A glutamate sits on a loop of the acetolactate synthase regulatory subunit from Sphingomonas, its negative charge just ahead of a helix bearing methionine and leucine. That loop, the helix and the neighbouring strands form the target site for a 92-residue minibinder.

Target sequence: MTARLDVDFTPAEGAMLRILGLIERRGYRIRELILAERPAHTSSLSILIEAHDAGRQPDTVARQLGNLFDVSSVTLSPSQQSACP

Starting binder: QALRSISEDELKELSARLAELGKGTKDAELEAFSKRLLENATRIRNPSALEIAVDKEIEYAEKKYPSEEFKKYAKKMREIFDDVIEAIAKNQ

Backbone model:
Amino acid sequence: MTARLDVDFTPAEGAMLRILGLIERRGYRIRELILAERPAHTSSLSILIEAHDAGRQPDTVARQLGNLFDVSSVTLSPSQQSACP
Amino acid sequence: QALRSISEDELKELSARLAELGKGTKDAELEAFSKRLLENATRIRNPSALEIAVDKEIEYAEKKYPSEEFKKYAKKMREIFDDVIEAIAKNQ
């Protein structure tokens, strides 16, 4: 299973490591990471995650990321790269 | 651009080098930063993600701790991460 997390956060010491560390601690592998800096002292991470099994739902980790002090927004996108009709 | 994941042995080597580097400091703030970086960065198995995160963490810390000791430490940390990333790239 793969999914994409788009995380808006305040760039501060430890913020990226706390975000990435939480994802890894929940058993996900980070496949891709894109960092973009935004106006108003905000940064955005786009993270492609992979789970070991198909039964694991990333909704929980997305909610946990939203609870982090530095995080203002989390958007979870399914990695359905092809839409089935 | 996707490099292979960092192996358990490579993470262990990285951890050992970072821990040894941290032993050389008497600055409590630098020691705390070193421990936090070691604990969190060695969980990241994607080399590109690790490189981006470590570079930004050092950048933030250099602004917060503008000392010559921290600059020397930061340079050595970057060299350690660069060595690991380069070795991964060479081994495909």

The glutamate is the target's Glu13, and the starting binder faces the site with its second and third helices and the loop between them. Every structure and outcome here is computed, and none is a laboratory measurement. All mutations are in the binder, and each mutant is compared with the parent sequence, meaning the best design so far.

## Position 37

What's the verdict on leucine 37 to phenylalanine?

Prediction: Favourable; binding improves. On the binder's second helix, leucine only grazes the target's Leu17. The larger ring packs against it, plausibly burying more hydrophobic surface. Phe37 joins the parent sequence.

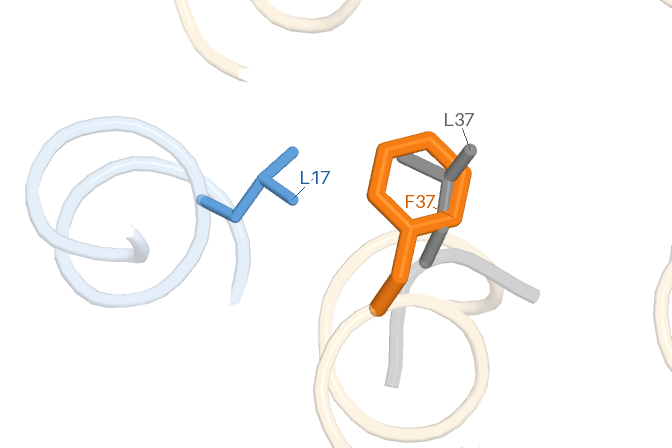
Leucine 37 to phenylalanine beside the target's Leu17, with the old side chain gray, the new one orange and target residues blue. These views use one predicted model apiece and draw its polar contacts as dashes; the description keeps to bonds found in a majority of the models.

## Position 33

Does phenylalanine 33 to isoleucine compromise binding?

Prediction: Yes, severely. The parent's ring, also on the second helix, lies against the target's Glu13, while the mutant has no reliable docked arrangement. A shorter, branched side chain may be a poor substitute for that flat surface.

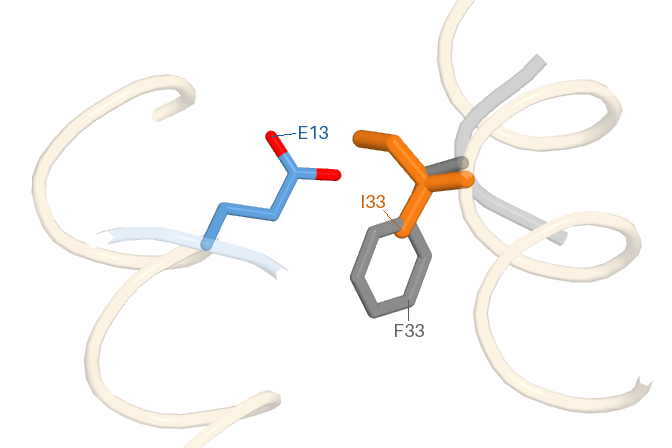
Phenylalanine 33 to isoleucine, overlaid on the parent's pose near the target's Glu13.

## Positions 37, 57 and 65

Should phenylalanine 37 to arginine, glutamate 57 to glutamine and tyrosine 65 to tryptophan go into affinity maturation?

Prediction: No; they seem to undermine binding badly, leaving placement uncertain. The parent's Glu57, on the third helix, hydrogen-bonds to the target's backbone at Gly14, Ala15 and Met16, a job glutamine may do less well. Arginine also puts charge beside the target's Leu17, while the binder's Tyr65 hardly reaches the target.

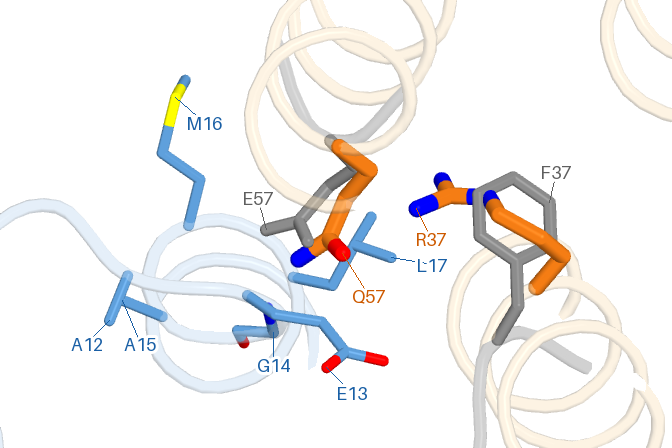
Glutamate 57 to glutamine and phenylalanine 37 to arginine, overlaid near target residues Ala12 to Leu17.

## Positions 49, 60 and 64

Is there any benefit from alanine 49 to leucine, tyrosine 60 to lysine and lysine 64 to arginine?

Prediction: None; the set is a major liability, with no convincing complex. These third-helix residues originally meet the target's Leu33, Pro11 and Ala12, and Glu13, respectively. Arginine could preserve the salt bridge to Glu13, so crowding at 49 or losing the ring at 60 seems likelier to blame.

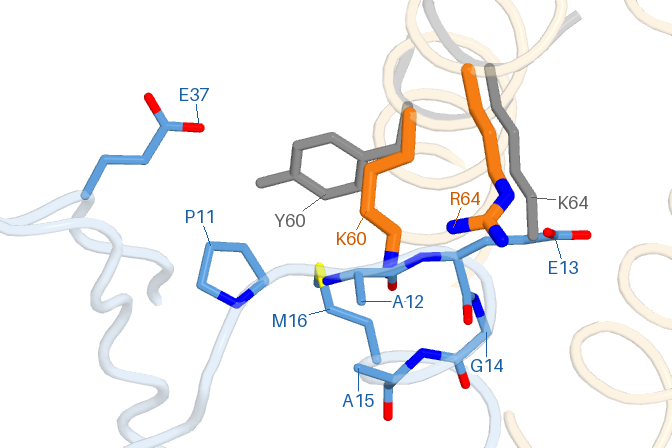
Tyrosine 60 to lysine and lysine 64 to arginine, overlaid near the target's Pro11, Ala12 and Glu13.

## Positions 36, 46 and 56

Do arginine 36 to serine, asparagine 46 to tyrosine and lysine 56 to asparagine improve recognition?

Prediction: No, recognition worsens sharply, and docking becomes unreliable. The parent's Arg36 and Lys56 form salt bridges with the target's Glu13 and Glu37, and its loop residue Asn46 hydrogen-bonds to the target's Ile30 backbone. Any of these losses could matter.

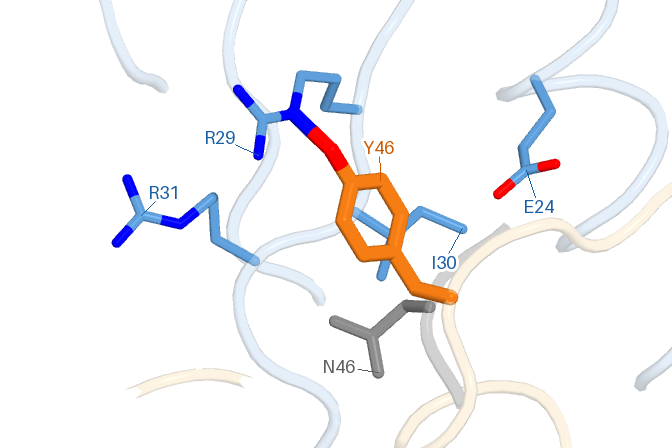
Asparagine 46 to tyrosine near the target's Glu24, Arg29, Ile30 and Arg31.

## Position 53

How does alanine 53 to asparagine affect binding strength?

Prediction: It falls steeply, and no dependable pose emerges. Alanine's methyl group rests on the target's Met16. Asparagine is larger and polar, probably a poor fit for this snug hydrophobic spot.

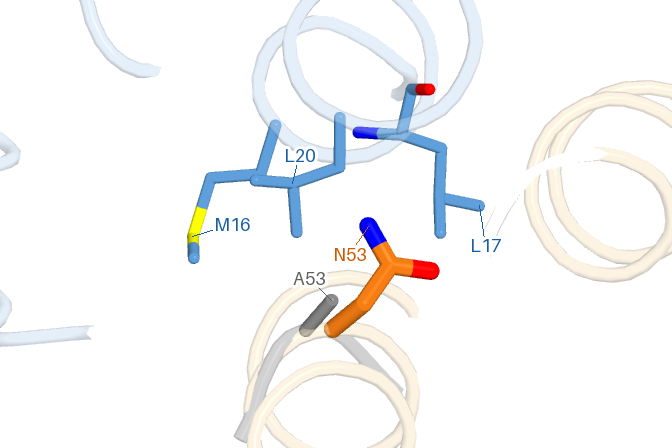
Alanine 53 to asparagine, overlaid near the target's Met16, Leu17 and Leu20.

## Positions 33, 36 and 57

What's the verdict on phenylalanine 33 to aspartate, arginine 36 to methionine and glutamate 57 to aspartate?

Prediction: Very unfavourable, with no settled binding mode. Around the target's Glu13, the binder swaps a packing ring for a like charge and gives up a salt bridge. The shorter Asp57 may also fall short of the target's backbone.

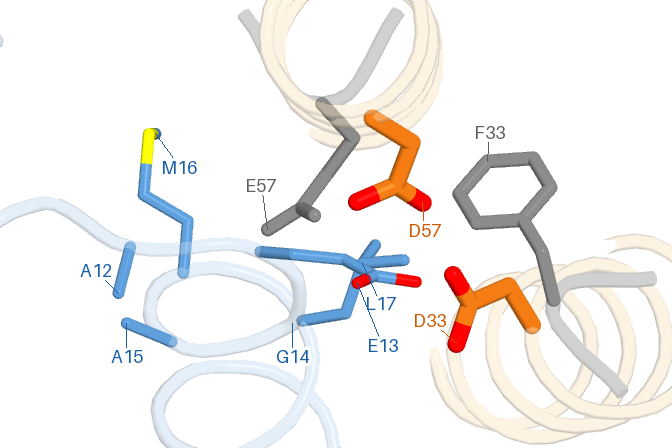
Glutamate 57 to aspartate and phenylalanine 33 to aspartate, overlaid near target residues Ala12 to Leu17.

## Positions 40, 43 and 57

Do asparagine 40 to isoleucine, arginine 43 to tyrosine and glutamate 57 to isoleucine compromise binding?

Prediction: Yes, heavily; the mutant cannot be placed with confidence. The parent's Asn40 touches the target's Leu17, and its Arg43 lies against Gly21 and Arg25. Isoleucine at 57 cannot make glutamate's side-chain hydrogen bonds, a plausible cause, though not an isolated one.

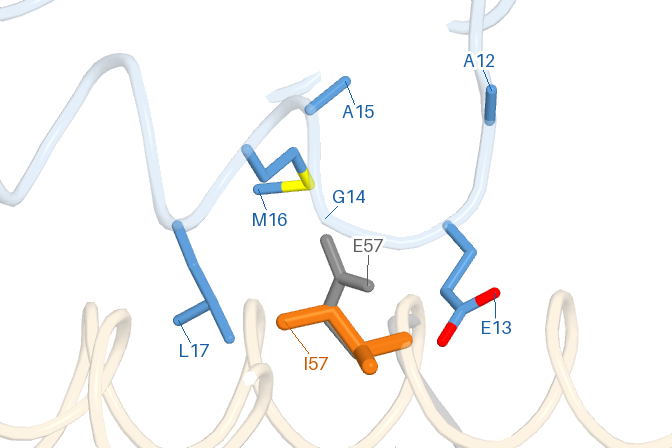
Glutamate 57 to isoleucine, overlaid near target residues Ala12 to Leu17.

## Positions 52, 56 and 64

Should isoleucine 52 to lysine, lysine 56 to arginine and lysine 64 to aspartate go into affinity maturation?

Prediction: No; binding seems far weaker, and the pose is unresolved. Lysine brings charge to where Ile52 packs against the target's Leu33 and Leu35, and aspartate turns attraction to the target's Glu13 into likely repulsion. Arginine at 56 at least keeps its positive charge.

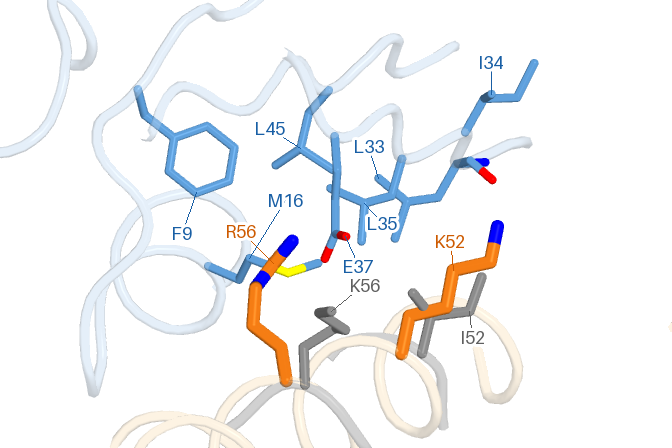
Lysine 56 to arginine and isoleucine 52 to lysine, overlaid near the target's Met16, Leu33, Leu35 and Glu37.

## Positions 43, 44 and 56

Is there any benefit from arginine 43 to glutamine, isoleucine 44 to valine and lysine 56 to phenylalanine?

Prediction: Yes, binding benefits. Gln43 replaces a like-charge encounter with the target's Arg25 with a hydrogen bond, and Val44 keeps the contact with the target's Leu20. Phe56 gives up the salt bridge to Glu37 but adds the target's Phe9 and Pro11 to its existing partners, Met16 and Leu35.

Nearby packing shifts, and the binder's Asn46 gains a backbone hydrogen bond to the target's Glu24. Better charge matching and broader hydrophobic contact may both contribute. All three mutations enter the parent sequence.

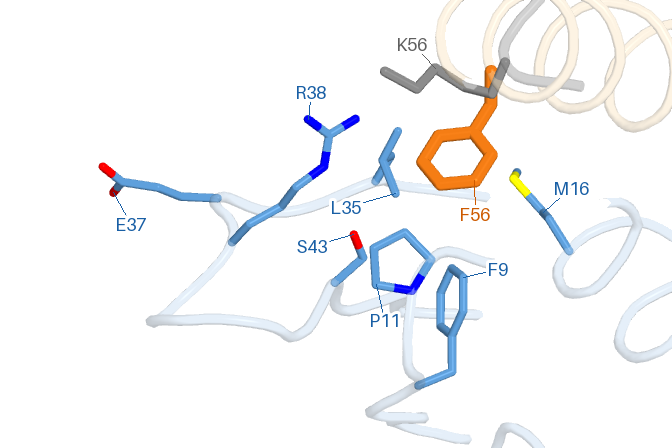
Lysine 56 to phenylalanine among the target's Phe9, Pro11, Met16, Leu35 and Glu37.

## Position 43

Does glutamine 43 to asparagine improve recognition?

Prediction: No, recognition worsens. The hydrogen bond to the target's Arg25 disappears, and asparagine merely brushes Gly21, Glu24 and Arg25. The same amide, one carbon shorter, apparently lacks the reach.

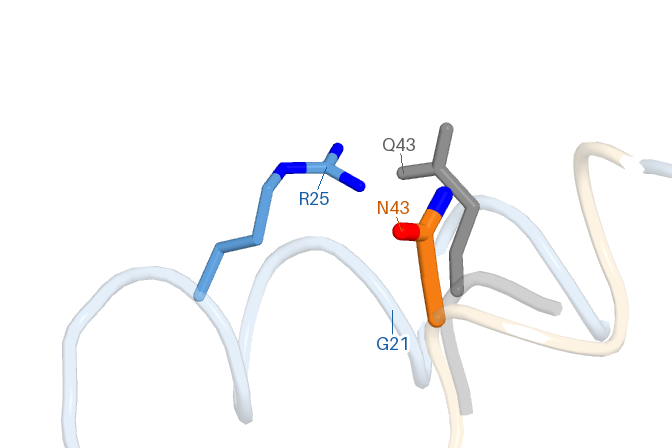
Glutamine 43 to asparagine beside the target's Gly21 and Arg25.

## Positions 37, 63 and 78

How do phenylalanine 37 to leucine, lysine 63 to arginine and arginine 78 to lysine affect binding strength?

Prediction: It increases. The restored leucine again only skims the target's Leu17, and positions 63 and 78 make no lasting target contact before or after. The binder's Phe56 picks up the target's Ser43, but the contacts don't really explain the gain. All three carry forward, so the ring at 37 appears dispensable in this background.

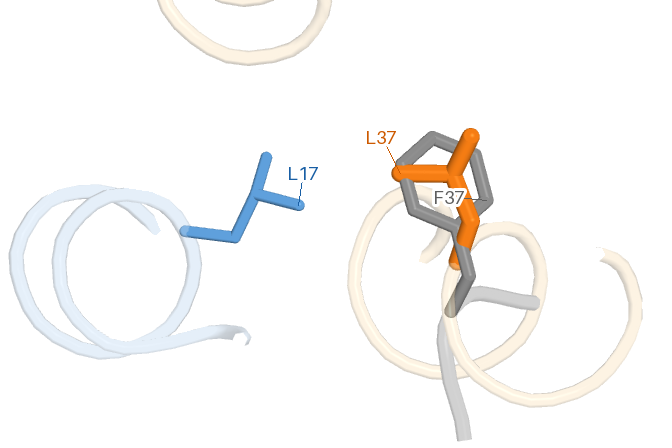
Phenylalanine 37 to leucine beside the target's Leu17.

## Positions 52, 53 and 57

What's the verdict on isoleucine 52 to serine, alanine 53 to leucine and glutamate 57 to tyrosine?

Prediction: Strongly unfavourable, without a trustworthy pose. Serine offers little to replace isoleucine's packing on the target's Met16 and Leu33. Leucine may crowd the target's Met16 and Leu17, while tyrosine removes the carboxylate that bonds to its Gly14 backbone.

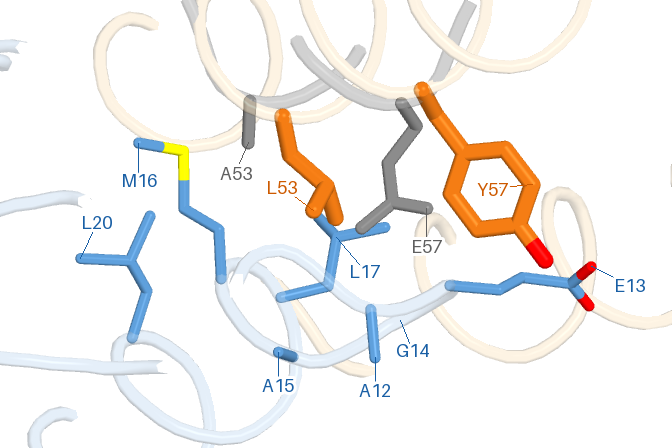
Glutamate 57 to tyrosine and alanine 53 to leucine, overlaid near the target's Gly14, Met16 and Leu17.

## Positions 22, 36 and 51

Do glycine 22 to isoleucine, arginine 36 to methionine and glutamate 51 to lysine compromise binding?

Prediction: Yes, binding weakens. Methionine touches the target's Gly14 but loses arginine's salt bridge to Glu13, and the binder's Glu57 also stops packing on Glu13. Positions 22 and 51 have no stable target contact, so the lost bridge is the leading suspect.

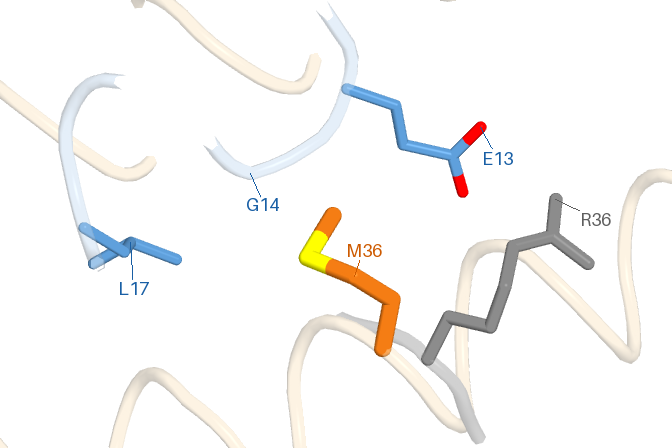
Arginine 36 to methionine near the target's Glu13, Gly14 and Leu17.

## Position 40

Should asparagine 40 to glycine go into affinity maturation?

Prediction: No; it seems to undermine binding greatly. Packing on the target's Leu17 dwindles, and the binder's Phe56 and Glu57 lose touch with the target's Ser43 and Glu13, respectively. Glycine probably leaves a gap and may loosen the second helix.

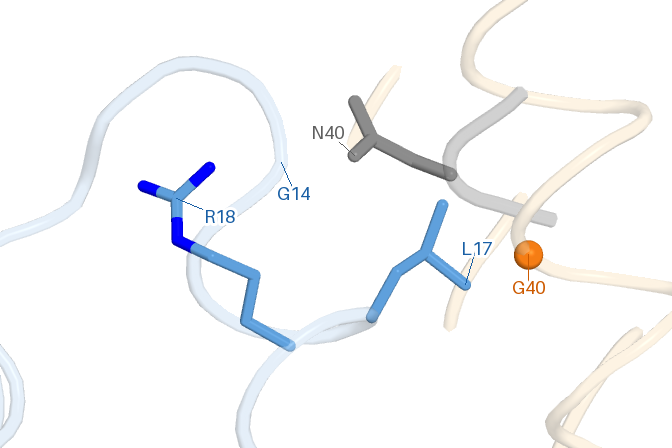
Asparagine 40 to glycine near the target's Gly14, Leu17 and Arg18.

## Positions 44, 46 and 59

Is there any benefit from valine 44 to serine, asparagine 46 to glutamine and glutamate 59 to aspartate?

Prediction: None; together they are a serious liability, with no credible docking. Serine removes hydrophobic bulk from beside the target's Leu17 and Leu20, and glutamine may misalign the loop's hydrogen bonds to the target's Glu24 and Ile30. Aspartate keeps a negative charge near the target's Glu37.

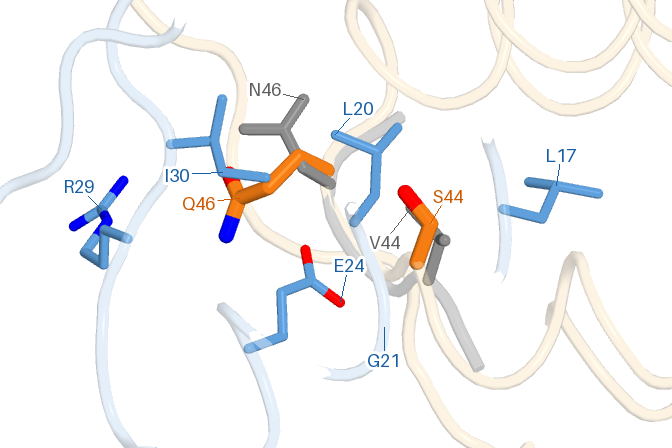
Asparagine 46 to glutamine and valine 44 to serine, overlaid near the target's Leu17, Leu20, Glu24 and Ile30.

## What the target wants

The best design carries Gln43, Val44, Phe56, Arg63 and Lys78. It is predicted to bind far better than the starting binder, with a confidently modelled interface.

Final binder: QALRSISEDELKELSARLAELGKGTKDAELEAFSKRLLENATQVRNPSALEIAVDFEIEYAERKYPSEEFKKYAKKMKEIFDDVIEAIAKNQ

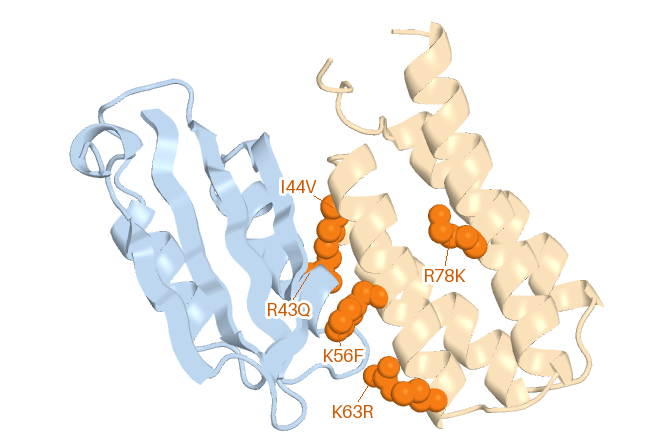
The final complex, with the target pale blue, the binder pale orange and side chains that differ from the start as orange spheres.

Around the target's Glu13 loop, the predictions favor an aromatic ring at binder position 33 and a positive arginine at 36. They also favor keeping Glu57 for backbone hydrogen bonding and Tyr60 against Pro11 and Ala12, although neither is tested alone.

Over the hydrophobic patch around the target's Met16 and Leu17, they favor a small Ala53 and a side chain such as asparagine at 40. Nonpolar Val44, Ile52 and Phe56 extend that cover, on evidence from combined mutations. Further along, Gln43 offers a neutral amide long enough to reach the target's Arg25, and Asn46 holds the Ile30 backbone.

The changes to avoid, by these predictions, are negative charge beside Glu13, polar or charged groups in the hydrophobic patch, extra bulk at 53, and shortening the side chains at 40 and 43.